Side-chain edits in a minibinder against dihydroneopterin aldolase

The target was dihydroneopterin aldolase, with the sequence: MADDKIILTGMLFYGHHGVTDEEQRLGQRFLVDVELETDTRAAGQRDDITQAVNYAAVYLSTKEVVEGESRRLIEAVAEGIASRILEEQPVRGARVRVTKPSPPIPGAVLSGAAVEIYRRGEVVGKPQKETLDGEKTTAV

The starting binder had the sequence: SYEMFRRILANYSRERLEAFEKDTEENIRKLREAIASGEDTEQARELLAVEEELLEVIRERLAEQ

In silico complex, binder last:
Amino acid sequence: MADDKIILTGMLFYGHHGVTDEEQRLGQRFLVDVELETDTRAAGQRDDITQAVNYAAVYLSTKEVVEGESRRLIEAVAEGIASRILEEQPVRGARVRVTKPSPPIPGAVLSGAAVEIYRRGEVVGKPQKETLDGEKTTAV
Amino acid sequence: SYEMFRRILANYSRERLEAFEKDTEENIRKLREAIASGEDTEQARELLAVEEELLEVIRERLAEQ
């Protein structure tokens, strides 16, 4: 069954990603759109912010990736964003689109060149830390 | 492009637009310096045009506040 979504669109940053020395030195604008798959019922029915995905945290993590370490490929930027979101938020999946609004394609009539990826939150590599006795310990 | 920037910035607060204006002006200054230095000026000019277009939209939005 399709899950509910939380959507952040039109996040505009200046970053230094690209394969050329000029892109890495000069920088350019990057547009990011994110869709997060999660069940929003509990947060919505209870009007309870503690059960909601933290939009501000998602925005800040995205900003840190795009404005941070230079990556050669926008695929790598998208991977970094998805990885951060899946680590930090209780979501089942993340769809990330990274767009160069002014791609270096001479003569093209288009609004940008983009990669869009989807990553599932239950993917291997996130081992469960199991310390839940009857006494409950903190599981983070 | 200009229309994309208008859509994105439509809901920015005055404070956010002012911060964005400052950042965009700094990028423009850096790109103009790169052009003056004679490095790959074609790409720098293309990026400059994008930043100048963004600045225009920012200033239009600020004038509407």

All structures and binding effects described here were computed, and none was measured.

Under binder edit D40→Y, the predicted interface became neither stronger nor weaker. The loop aspartate had sat near the like-charged target E22, whereas tyrosine hydrogen-bonded to target D21 and lay against E22, R25 and L26. These added contacts brought no evident benefit, and the starting design remained the current lead.

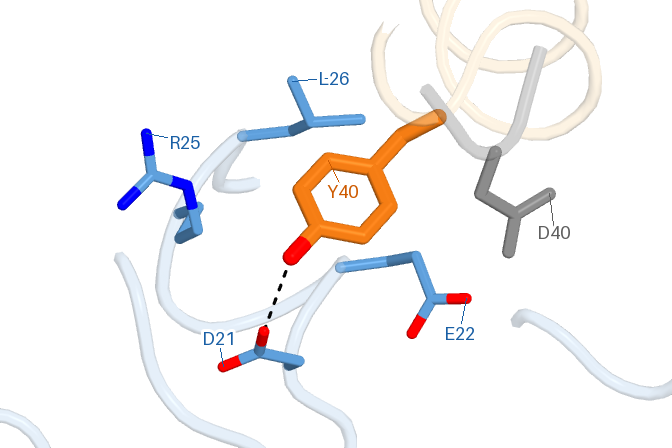
D40→Y is shown with the old side chain in gray, the new one in orange, and target D21, E22, R25 and L26 in blue. Dashes in these pictures mark polar contacts in a single prediction; the text counts only contacts that most of the models share.

The next variant carried T24→F, and predicted affinity worsened. In helix 2, a hydrogen bond to target R29 gave way to simple packing, while binder M4 and L54 lost their target contacts. The bulky ring may have disturbed the fit of the neighboring helices.

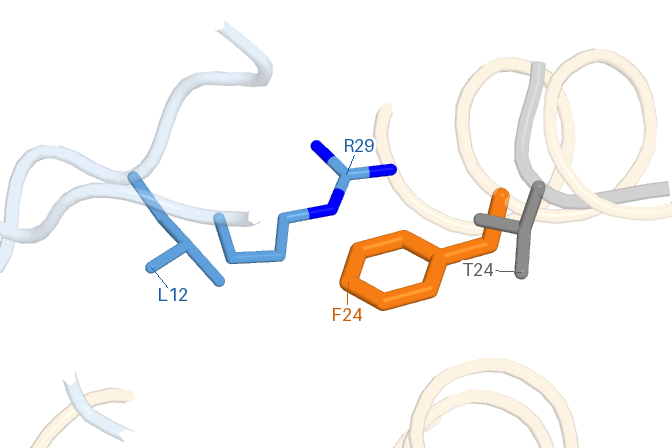
T24→F is shown with target L12 and R29.

With N27→M + E39→Y + L54→Y, the binder's modelled hold on the target loosened. M27 kept the contact with target Y14 and Y39 reached target R25, but Y54 in helix 3 retained only target R29, losing L12. That hydrophobic loss may have mattered, although no edit was tested separately.

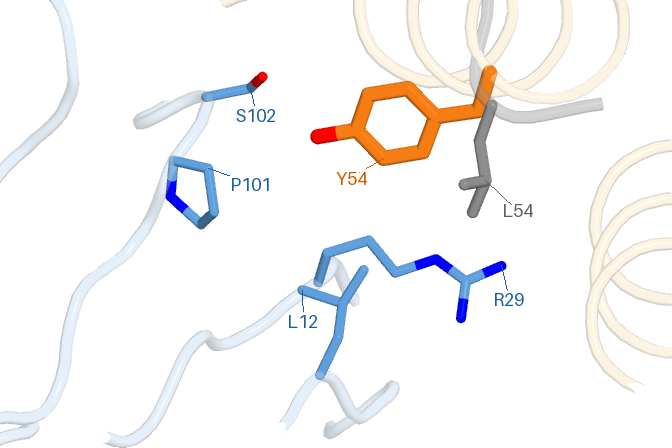
L54→Y is shown with target L12, R29, P101 and S102.

The prediction for E39→D + A44→W + L54→D was strongly affinity-reducing. The binder could not be placed reliably, so its new contacts were unknown. Crowding by tryptophan near target L26, or a charge introduced beside target L12, could have contributed.

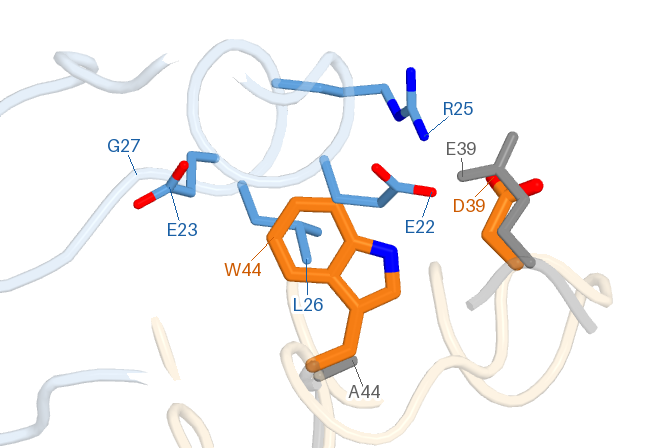
A44→W and E39→D are laid onto the earlier design's pose, with target E22, E23, R25, L26 and G27.

Under S1→M, the predicted interface became stronger. The N-terminal serine had made no lasting contact, whereas methionine rested against target P101 and S102. Its longer, nonpolar side chain probably extended the interface onto this target loop. The variant became the current lead.

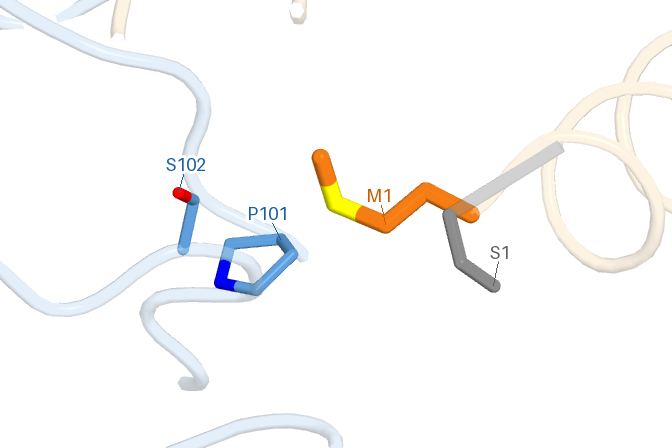
S1→M is shown with target P101 and S102.

After I8→T, computed affinity worsened. The helix 1 isoleucine had lightly brushed target G10, L12 and L31, while threonine settled against G10 alone. A smaller, polar side chain apparently suited this leucine-lined patch less well.

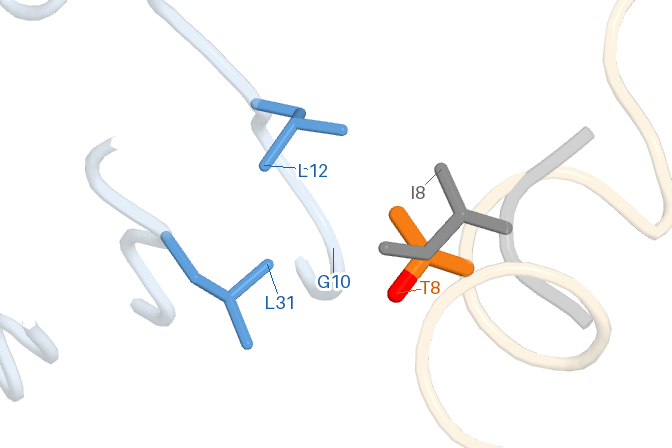
I8→T is shown with target G10, L12 and L31.

With F5→Y + L31→F + L47→K, the modelled hold loosened greatly. Y5 still met target L12, F31 added target Y14 to its contact with L26, and K47 stayed on target L26 while exchanging Q28 for G27. Despite gains elsewhere, binder E51 lost target Y14 and binder L54 lost target L12. Extra bulk or charge may have disrupted the packing, but the effects could not be separated.

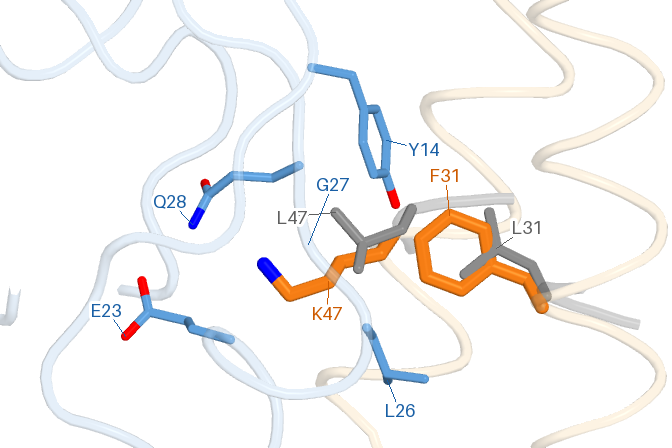
L47→K and L31→F are shown with target Y14, E23, L26, G27 and Q28.

Q43→Y was predicted to be affinity-enhancing. The helix 3 glutamine had contacted only target L26. Tyrosine lay against target E22, E23, L26 and P104 and hydrogen-bonded to the backbone of G27, so a broad ring with a polar tip seemed well matched to the site. In the adjacent binder loop, T41 replaced D40 against target E22 and formed a hydrogen bond to it. The edit joined M1 in the current lead.

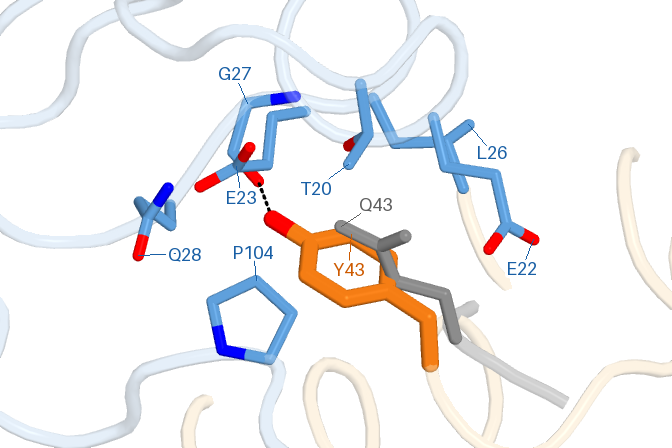
Q43→Y is shown with target E22, E23, L26, G27 and P104.

Under E39→D, the computed interface stayed about as strong. The shorter loop residue lost contact with target L26 but kept both the salt bridge to target R25 and the like-charge approach to E22. The electrostatic balance was probably little altered, and the edit was not retained.

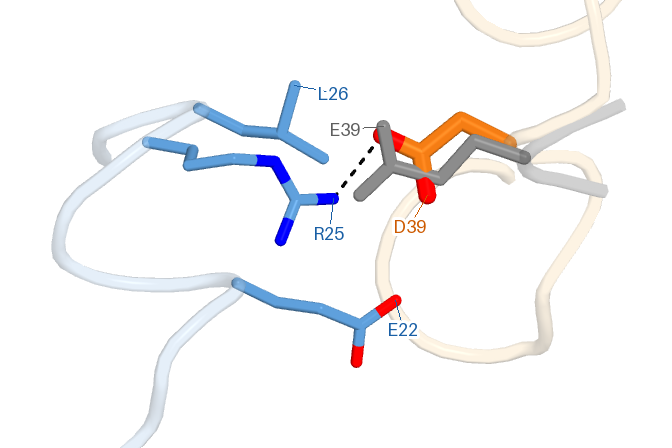
E39→D is shown with target E22, R25 and L26.

The next variant carried R16→K + E42→K + Y43→D, and predicted affinity worsened sharply. Neither lysine engaged the target, and the residues they replaced had made little or no contact. D43 gave up the tyrosine's packing and backbone hydrogen bond and put a negative charge near target E22. It was the likeliest cause, though it was not tested alone.

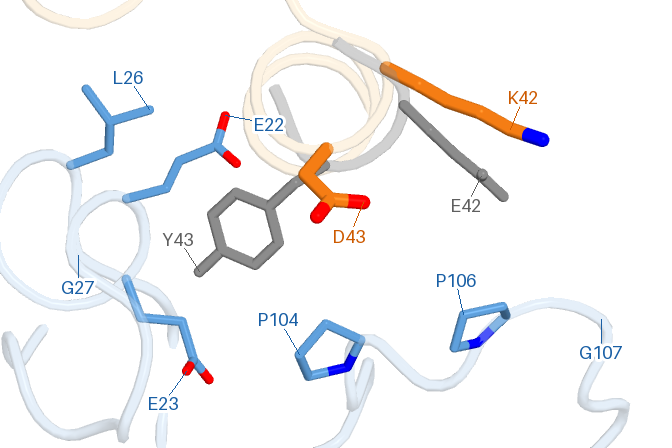
Y43→D and E42→K are shown with target E22, E23, L26, G27, P104 and P106.

With L9→I, the modelled hold was essentially unchanged. Neither side chain at this helix 1 position contacted the target consistently. Binder F20 lost its contact with target R29 at no apparent cost, and the current lead kept L9.

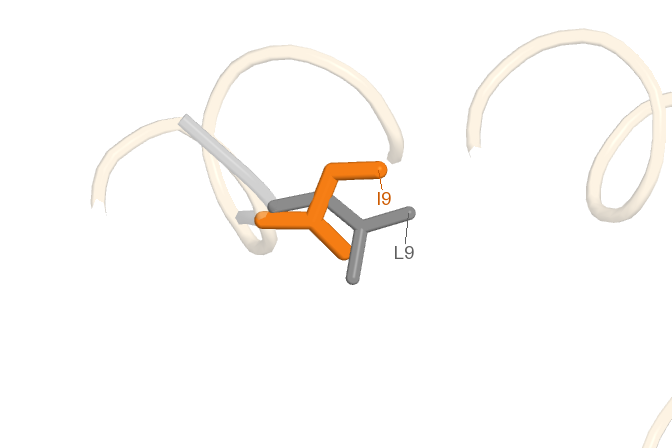
L9→I is shown with no target residue near enough to be drawn.

The prediction for T41→P was affinity-reducing. Proline, which has no hydroxyl and restricts the backbone, lost the threonine's hydrogen bond and packing with target E22. Binder D40 again approached that acidic residue, and binder L31 lost target L26. T41 therefore seemed to help position the loop.

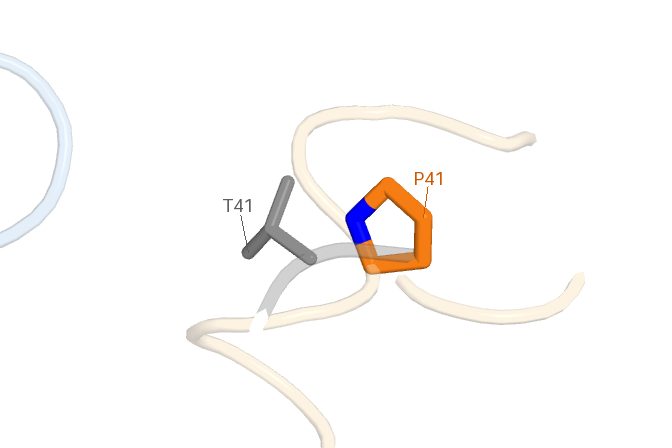
T41→P is shown with the old binder laid onto the new pose and no target residue in drawing range.

Under E39→M, the predicted interface was about as strong as before. Methionine lay against target R25 and L26, giving up the salt bridge to R25 but also removing the like charge near E22. These changes may have offset each other, and E39 was kept.

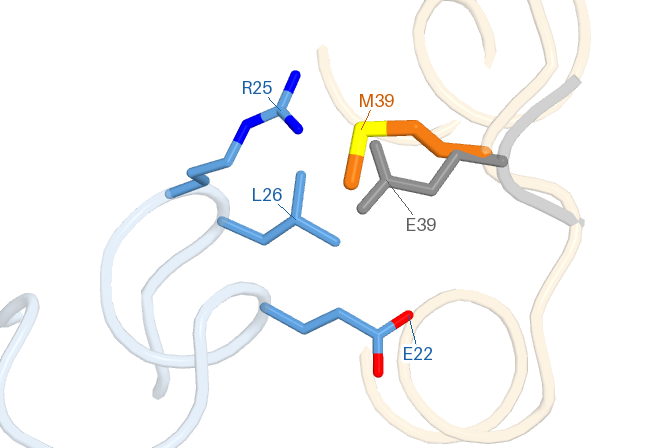
E39→M is shown with target E22, R25 and L26.

After binder edit L31→Y, computed affinity worsened greatly. The tyrosine in helix 2 kept the contact with target L26 and added packing and a hydrogen bond to target Y14, but binder E51 lost its own contact with Y14. The same loss had accompanied F31, suggesting that an aromatic ring here interfered with helix 3 despite making more contacts itself.

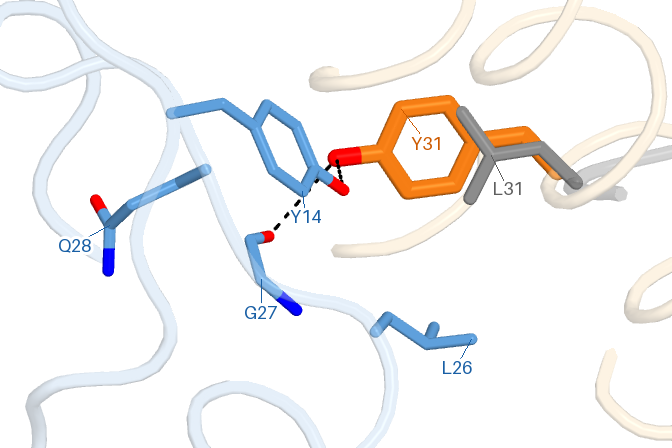
L31→Y is shown with target Y14, L26, G27 and Q28.

With T24→V + K30→F + L47→A, the modelled hold tightened. F30 reached target L26 from a position where lysine had made no stable contact. A47 gave up the leucine's packing against target L26 and Q28 and only grazed G27, while V24, like T24 in the current lead, only grazed target R29. Binder L31 also left target L26. The gain may have reflected better packing around that leucine, but no single edit could be credited. All three were carried into the current lead.

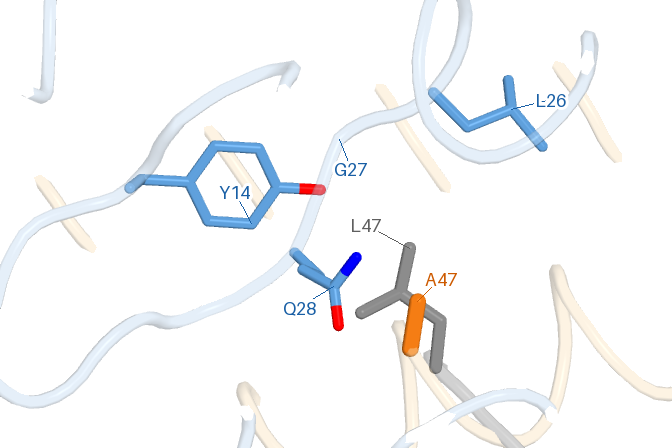
L47→A is shown with target Y14, L26, G27 and Q28.

M4→F + D40→H + E53→D was predicted to be affinity-reducing. F4 kept the contact with target P101 and added target L31, and binder F5 reached target R29. Binder positions 40 and 53 had no persistent contacts before or after. The contacts did not explain the decline.

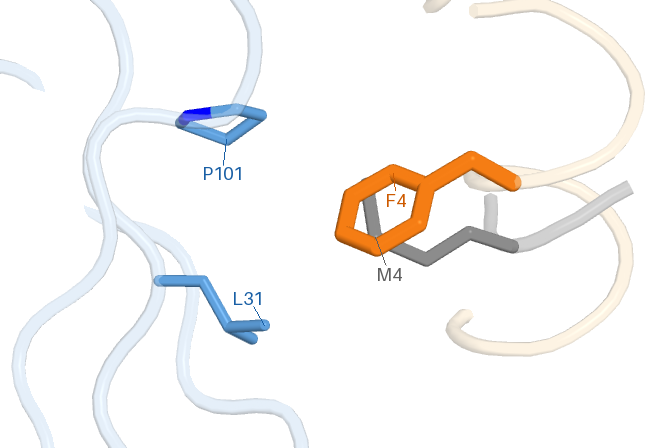
M4→F is shown with target L31 and P101.

Under Y43→K, the predicted interface became much weaker. Lysine touched target T20 and P104 but lost E22, E23, L26 and the hydrogen bond to G27. A positive charge did not compensate even near target glutamates, which suggested that the site depended on tyrosine's shape and hydrogen bonding.

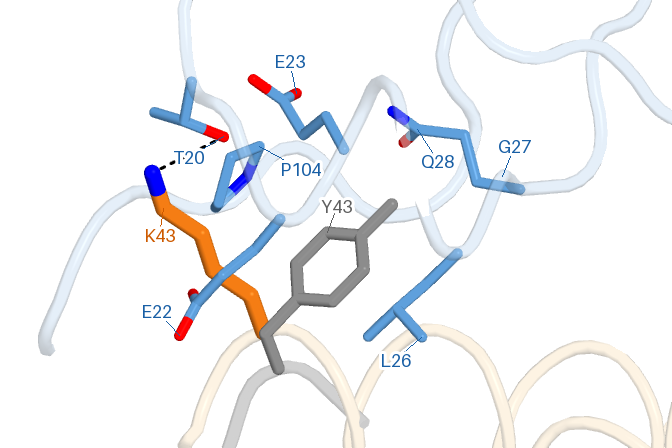
Y43→K is shown with target T20, E22, E23, L26, G27 and P104.

The next variant carried F20→L, and computed affinity was roughly maintained. Leucine only skimmed target L12 and R29, against which the helix 2 phenylalanine had packed. New contacts may have compensated, including a hydrogen bond from binder Y12 to the target G10 backbone and a salt bridge from binder D23 to target R29. The current lead kept F20.

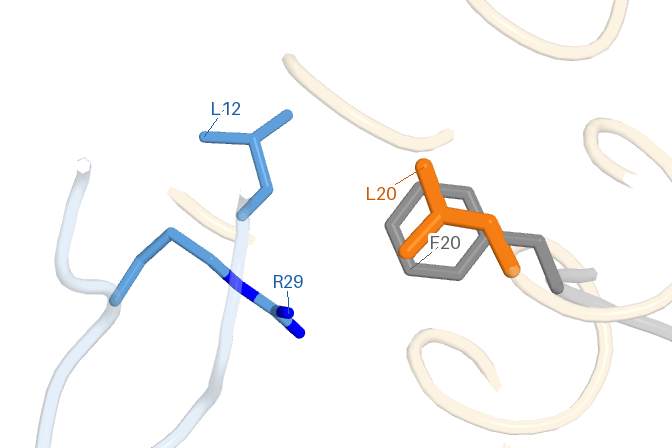
F20→L is shown with target L12 and R29.

With A44→E, the modelled hold loosened greatly. Glutamate in helix 3 pressed against target L26, which alanine had only brushed, and binder T41 lost its hydrogen bond and packing with target E22. A larger, charged residue beside the leucine probably unsettled the neighboring binder loop.

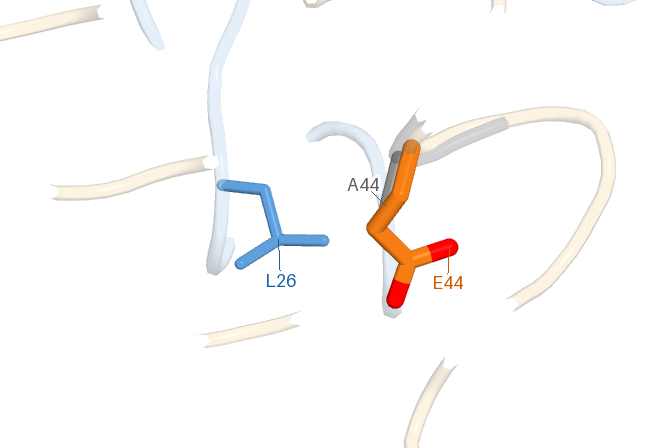
A44→E is shown with target L26.

The best design carried S1→M + T24→V + K30→F + Q43→Y + L47→A. It was predicted to bind far better than the starting design, and its interface was modelled with confidence.

Its sequence was: MYEMFRRILANYSRERLEAFEKDVEENIRFLREAIASGEDTEYAREALAVEEELLEVIRERLAEQ

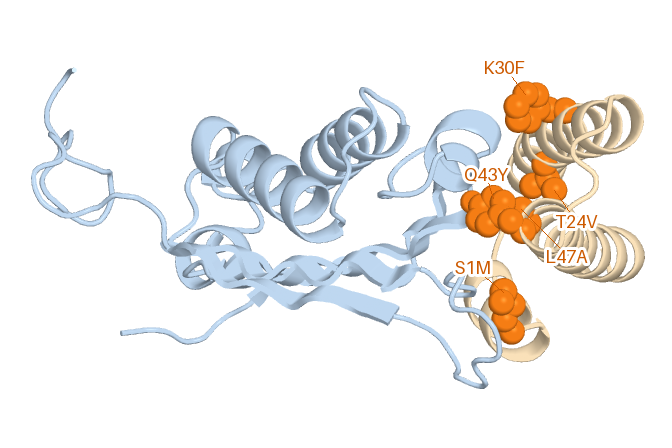
The final complex is shown with the target in pale blue, the binder in pale orange, and side chains that differ from the start as orange spheres.

Overall, the predictions favored tyrosine at binder position 43, spanning target E22, E23, L26 and P104 and bonding to the G27 backbone. They also favored methionine at position 1 against target P101, isoleucine over threonine at position 8 near target G10 and L12, and a hydrogen-bonding threonine at position 41 beside target E22. F30 against target L26 was favored as part of a set with V24 and A47. The rest of the interface included nonpolar binder M4, F5, F20 and L54 along target P101, L12 and R29, and polar binder N27, E46 and E51 at target Y14, S102 and R29, respectively, although their individual contributions were mostly unresolved.

The predictions tolerated the single edits tried at binder positions 9, 20, 39 and 40. They disfavored phenylalanine at 24, tyrosine at 31, proline at 41, lysine at 43 and glutamate at 44, and both combinations that replaced L54 also fared worse. Added contacts were not enough in themselves, particularly when they came at the expense of binder E51 against target Y14 or binder T41 against target E22.